# Substitutions in a nanobody against DhaM

The starting design is a 122-residue nanobody that lays its three CDRs and part of its framework against a helical surface of DhaM, the phosphoryl donor subunit of PEP-dependent dihydroxyacetone kinase 2 from Listeria innocua serovar 6a.

Target: MISIVLVSHSQKITEGLQEMIVEMVGDTVHIISSGGTGDGRLGTNALMIADNIATCTNSEHIYIFCDIGSAILSAETALELLDTELLEKTTIIDAPLVEGAFTAAVQSLVNPSKEAILQELTNVH

Starting nanobody: QLQLVESGGGLVQPGGSLRLSCEASGFSLENKYTGWYRQAPGKQRELVAFIFPNGRPLYADSVKGRFTISRDNAKNTVYLQMNSLRPEDTAIYYCATVSLRVDGGVLFPAYWGKGTPVTVSS

Backbone model:
Amino acid sequence: MISIVLVSHSQKITEGLQEMIVEMVGDTVHIISSGGTGDGRLGTNALMIADNIATCTNSEHIYIFCDIGSAILSAETALELLDTELLEKTTIIDAPLVEGAFTAAVQSLVNPSKEAILQELTNVH
Amino acid sequence: QLQLVESGGGLVQPGGSLRLSCEASGFSLENKYTGWYRQAPGKQRELVAFIFPNGRPLYADSVKGRFTISRDNAKNTVYLQMNSLRPEDTAIYYCATVSLRVDGGVLFPAYWGKGTPVTVSS
């Protein structure tokens, strides 16, 4: 089982993307909406992102997708808050938020191995 | 009035070919996420092929090299070309499309076709 963490300045964007992906891939992939500040305002929250990653205890790997700018910085800050075990299985992916997250989710239905997912992500620009 | 209609299924011998069509009515498949799924009797529905808004395809390992997904925007149709068919490909084939739901914007819920049966048998 893999986890996909979605980060954006807008909680509604990451919730909408989560819903869209789940409609196509079902619930066998753990999709986590981590956009916004946690209190309904626009922004990012590294502590919230780290807390969400910490819920992924059963995941073989955790893939983080960000839209741009401070979302990327907040995800990087969240990695600094993780214990070693979680950090070693968490990767921030350099790919567009929507197509990248969809690609990882769809690829995991075929072959959820980290190698297969990373290989397919090389096709995303 | 918004619907997806699959067609092109039927009975075919092993090694044969079929082309499935998924035509949308009332909305455009251009720039959408569209997939072909199949469900054999007694089994869970599984992904067969997926096409991204930019036209990039993704396939299940069991069909790579035999099936091709494509989109024709002028006909508002997504196709699944199925070659070298095997008895294991026997299933009802469904197409589905989804659009992103955004704040205060237009909601494009998931649409599923009702399926087209494919039987691969001697």

Numbering runs sequentially along each chain, without an antibody scheme. The binder's Tyr33, Tyr37, Phe50, Ala96, Val98 and Leu100 cover a hydrophobic patch around target Met20, Met24 and Phe102, while its Arg56 forms salt bridges with target Glu99 and Glu120. All structures and binding effects here, however plausible, are computed rather than measured.

Each mutant is compared with the reference, the best design so far.

## V98Y

Binder Val98, in CDR3, rests against target Met20, Met24 and Phe102. With tyrosine there, computed binding goes down. The ring reaches the same three residues, but the nanobody shifts and its Phe50 leaves target Met24, suggesting that the site has too little room.

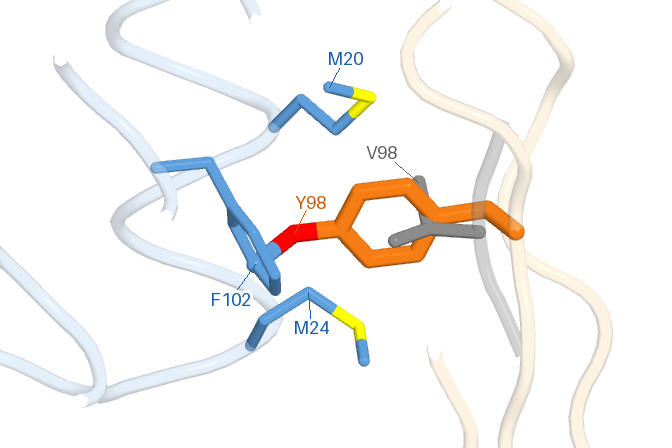
V98Y beside target Met20, Met24 and Phe102, with the old side chain gray, the new one orange and the target blue. In every panel, a dashed line is a polar contact in that particular model; some don't hold up in repeat predictions, and the text doesn't count them.

## A110K

Binder Ala110, in CDR3, only grazes target Glu23. The lysine mutant ranks better and becomes the reference. Its longer side chain lies along Glu23 and forms a salt bridge with it, the likely source of the gain in this background.

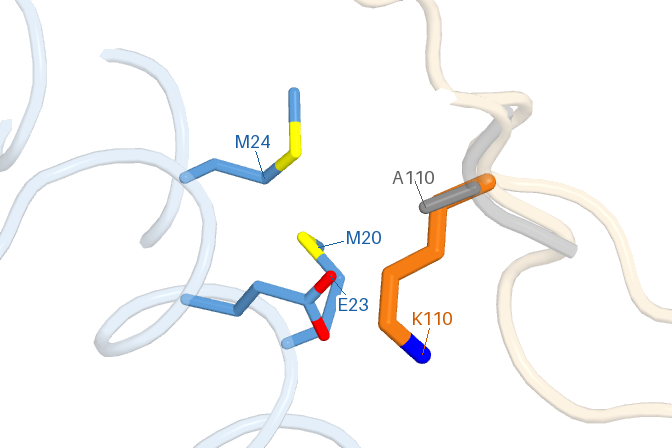
A110K with target Met20, Glu23 and Met24.

## L58I, S99N, V106A and K110A

Binder Leu58 touches target Val106 and binder Lys110 pairs with target Glu23, while the binder's Ser99 and Val106 have no lasting partners. The predicted effect is negative, so the reference stands. Binder Ile58 adds target Val110 and Ala110 meets target Met24, but the salt bridge is gone. That loss may contribute, though the four substitutions cannot be separated.

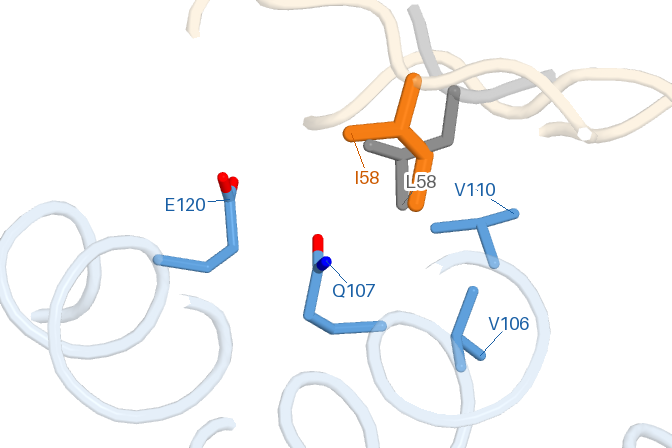
L58I with target Val106, Gln107, Val110 and Glu120.

## P53S, N54D, L58I and G104E

Of these binder residues, only Leu58 consistently touches the target in the reference, at Val106. The calculation favors the mutant, and all four substitutions carry forward. Binder Ile58 spans target Val106 and Val110, while Ser53 and Asp54 brush target Glu99 and Asn123, respectively. Broader hydrophobic coverage may help, but the previous mutant also had Ile58, so the credit belongs to the set.

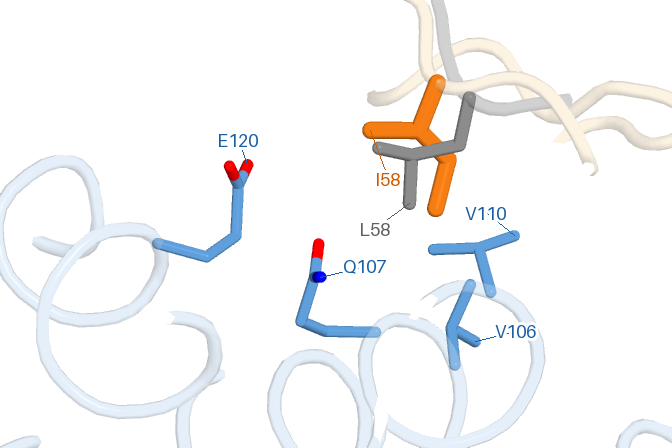
L58I among target Val106, Gln107, Val110 and Glu120.

## R101E

Binder Arg101, in CDR3, has no stable hold on the target. Reversing its charge leaves computed binding about level, and arginine stays. Glutamate finds no partner either, although binder Arg56 gains a hydrogen bond to the backbone of target Asn123.

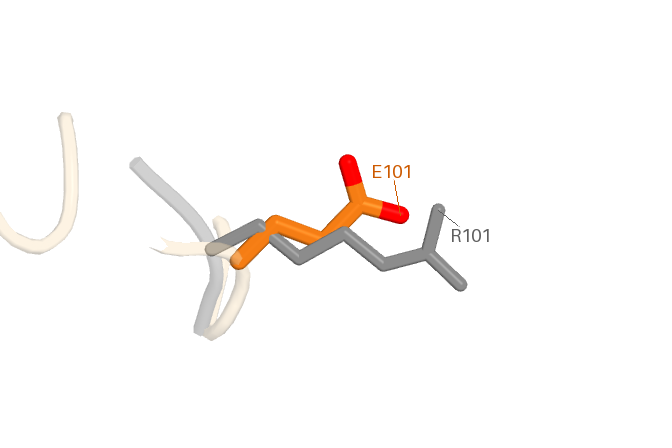
R101E, with no target residue near enough to draw.

## V102I

The neighboring binder Val102 also lacks a regular contact. Isoleucine ranks about the same and is not kept. It just reaches target Ile13, probably too lightly to matter. Elsewhere, binder Arg56 bonds to the backbone of target Asn123, and binder Tyr37 loses its packing against target Met24.

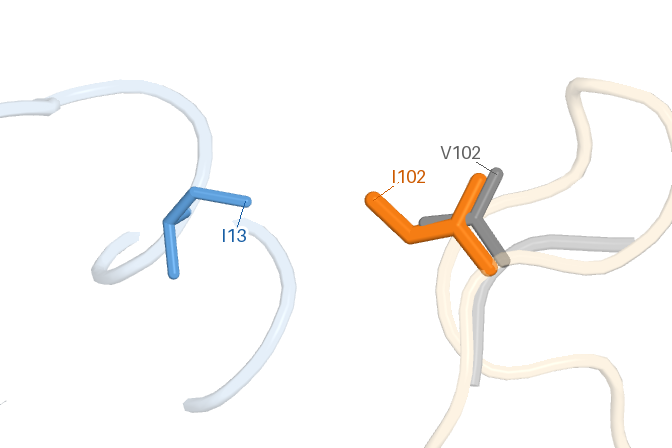
V102I near target Ile13.

## E30R and P109S

Neither the binder's Glu30, in CDR1, nor its Pro109, in CDR3, engages the target steadily. The predicted effect is neutral, leaving the reference in place. Both replacements also stay unengaged, which may explain the tolerance.

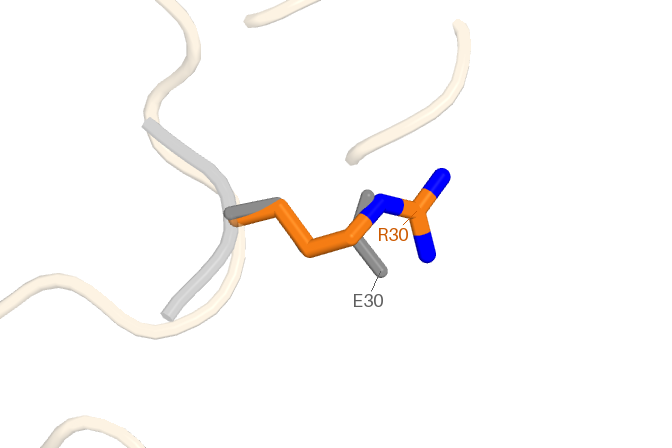
E30R, with no target residue within drawing range.

## P57T, V102I, P109S and K110E

Binder Lys110 lies against target Met20 and pairs with target Glu23; the other three have no persistent contacts. This mutant is predicted to bind worse and is dropped. Only binder Glu110 meets the target, placing a negative charge beside Glu23. Repulsion is a plausible cause, since V102I and P109S were tolerated earlier, though P57T is untested alone.

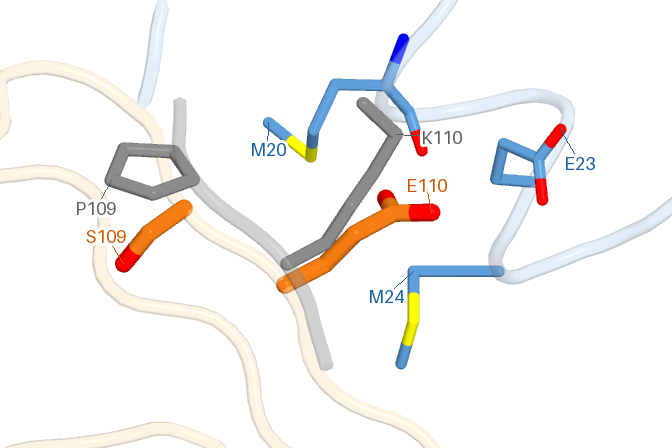
K110E and P109S with target Met20, Glu23 and Met24.

## I58L, L100Q, L107Q and K110I

Binder Leu100 nestles among target Met20, Val98, Glu99 and Phe102, and Leu107 skims target Lys12 and Gly16. Binder Ile58 covers target Val106 and Val110, while Lys110 holds its salt bridge. Computed binding goes down sharply, and the reference stays.

Neither glutamine keeps a contact. Binder Leu58 trades target Val110 for Gln107 and Glu120, and binder Ile110 touches target Met20, Glu23 and Met24 without a charge pair. Removing Leu100 from a largely nonpolar site is a likely cost, though it is not isolated.

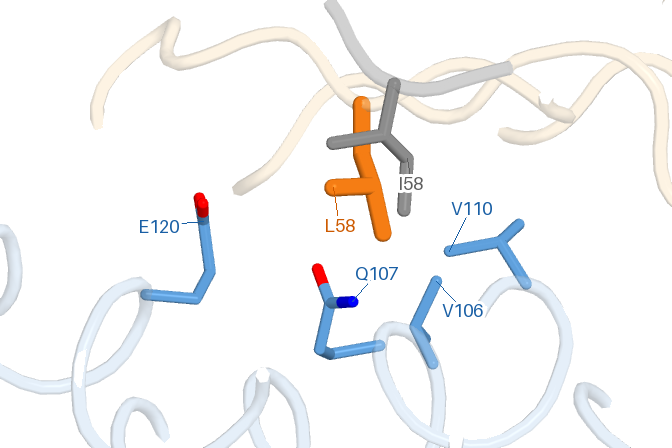
I58L with target Val106, Gln107, Val110 and Glu120.

## K32R

Binder Lys32, in CDR1, makes no sustained target contact. The ranking hardly moves with arginine, so lysine remains. The new side chain keeps the charge and likewise has no partner, consistent with a position outside the interface.

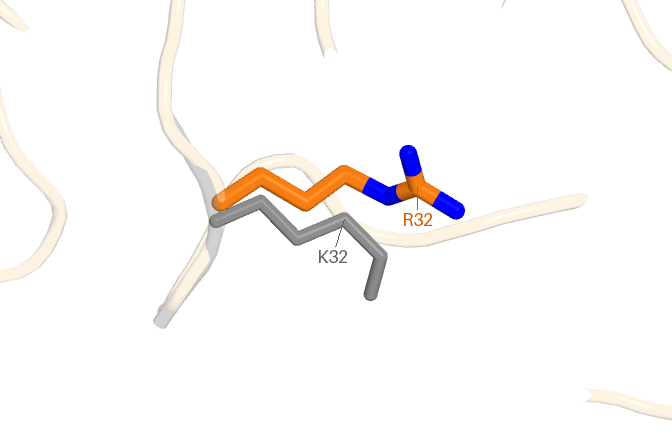
K32R, with no target residue close enough to show.

## R101G and K110A

Binder Arg101 has no steady partner, whereas Lys110 touches target Met20 and pairs with target Glu23. Replacing both is favored by the calculation, and this mutant becomes the reference. Binder Gly101 makes no lasting contact, Ala110 only brushes target Glu23 and Met24, and Phe52 gains target Glu120.

These contacts do not readily explain the result. Glycine may let CDR3 settle differently; in any case, the salt bridge is dispensable in this background.

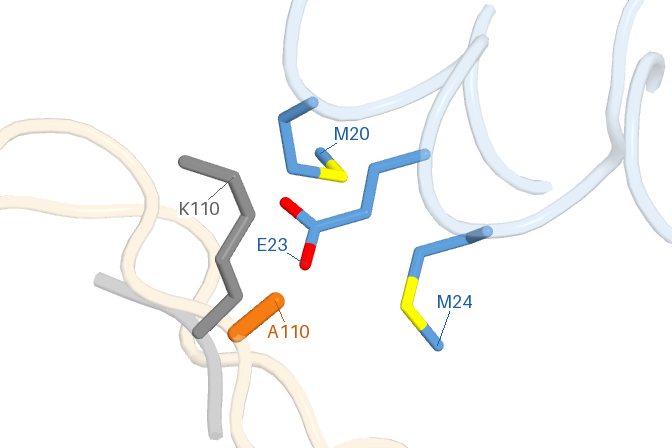
K110A with target Met20, Glu23 and Met24.

## A110Q

The restored binder Ala110 sits at the fringe of target Glu23 and Met24. Glutamine is predicted to bind about equally well and is not adopted. It packs against both residues, but binder Trp112 loses its hydrogen bond to target Glu23, so the changes may cancel.

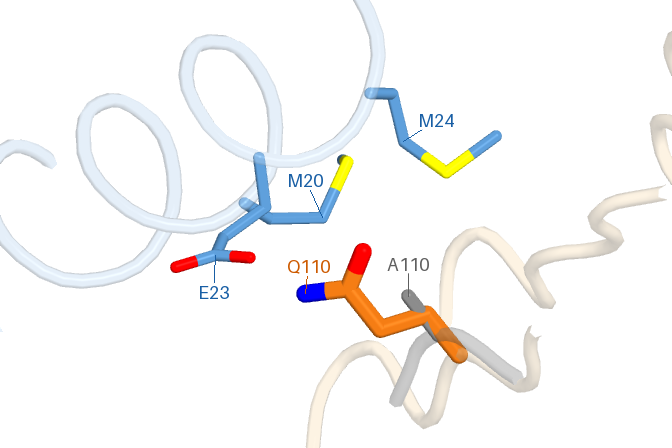
A110Q beside target Met20, Glu23 and Met24.

## Y33E, S53M, R56N and L100K

Binder Tyr33 leans on target Phe102, and Leu100 on target Val98, Glu99 and Phe102. Binder Arg56 pairs with target Glu120 and touches Asn123, while binder Ser53 is unengaged. The mutant ranks far worse and is discarded.

Binder Lys100 forms a salt bridge with target Glu99 but loses both hydrophobic partners. Binder Glu33 puts a charge against target Phe102, Asn56 offers target Glu120 only a hydrogen bond, and Met53 stays free. Charging the nonpolar patch and losing the arginine's salt bridge could both contribute.

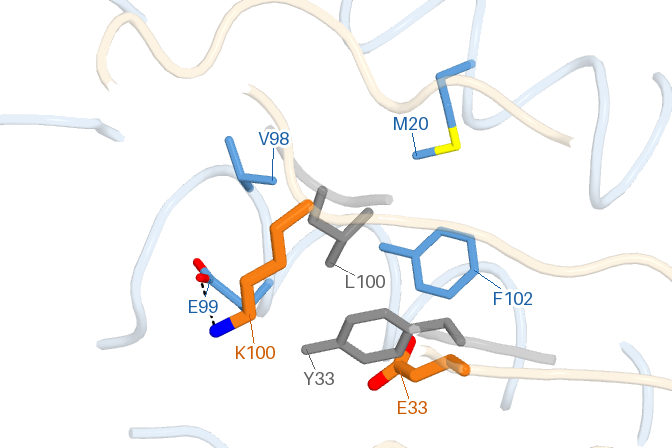
L100K and Y33E with target Met20, Val98, Glu99 and Phe102.

## Y33V, F50M, D54L and F108W

Binder Tyr33 and Phe50 share target Phe102, with Phe50 also on target Val106. Binder Asp54 grazes target Asn123, and Phe108 covers target Gly16, Leu17, Met20 and Val98. The calculation disfavors this combination. Binder Val33, Met50 and Trp108 keep their predecessors' partners, and Leu54 reaches target His125. Nearby packing rearranges, with binder Phe52 leaving target Thr103 and Glu120, and Ile58 leaving target Val110. The new shapes may fit less well despite being hydrophobic.

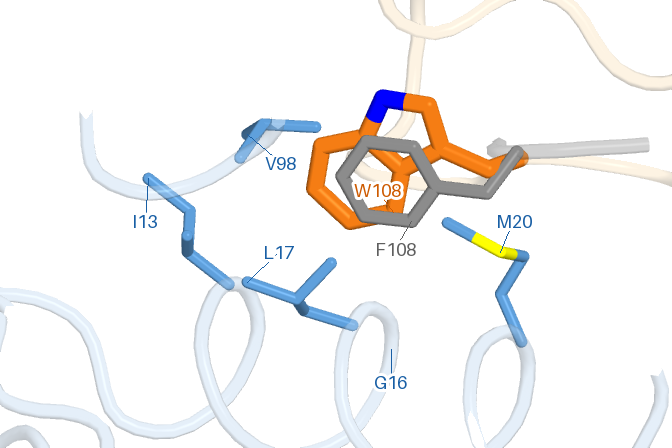
F108W with target Ile13, Gly16, Leu17, Met20 and Val98.

## The resulting design and what DhaM asks of a binder

The best design is the mutant made by R101G and K110A, which is predicted to bind far better than the start. Overall it carries P53S, N54D, L58I, R101G and G104E, and its interface is modelled with confidence.

Final nanobody: QLQLVESGGGLVQPGGSLRLSCEASGFSLENKYTGWYRQAPGKQRELVAFIFSDGRPIYADSVKGRFTISRDNAKNTVYLQMNSLRPEDTAIYYCATVSLGVDEGVLFPAYWGKGTPVTVSS

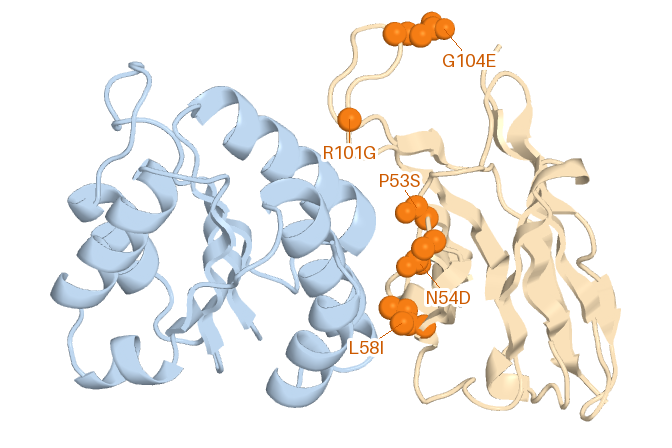
The final complex, with the target pale blue, the binder pale orange and side chains that differ from the start as orange spheres.

The predictions favor well-fitted nonpolar coverage of target Met20, Met24 and Phe102: a compact valine at binder position 98, leucine at 100, and the original aromatics at 33, 50 and 108. Binder Leu47 and Ile58 extend that surface over target Val106, Leu109 and Val110. At the edges, binder Arg56 pairs with target Glu120, Tyr37 bonds to the backbone of target Met24, and Trp112 bonds to target Glu23. Apart from position 98, these preferences rest on combined substitutions or on modelled contacts alone.

Binder position 110 accepts lysine, alanine or glutamine, depending on background. The calculations argue against an acid there, a bulky ring at 98, and combinations that put polar or charged side chains on the hydrophobic patch.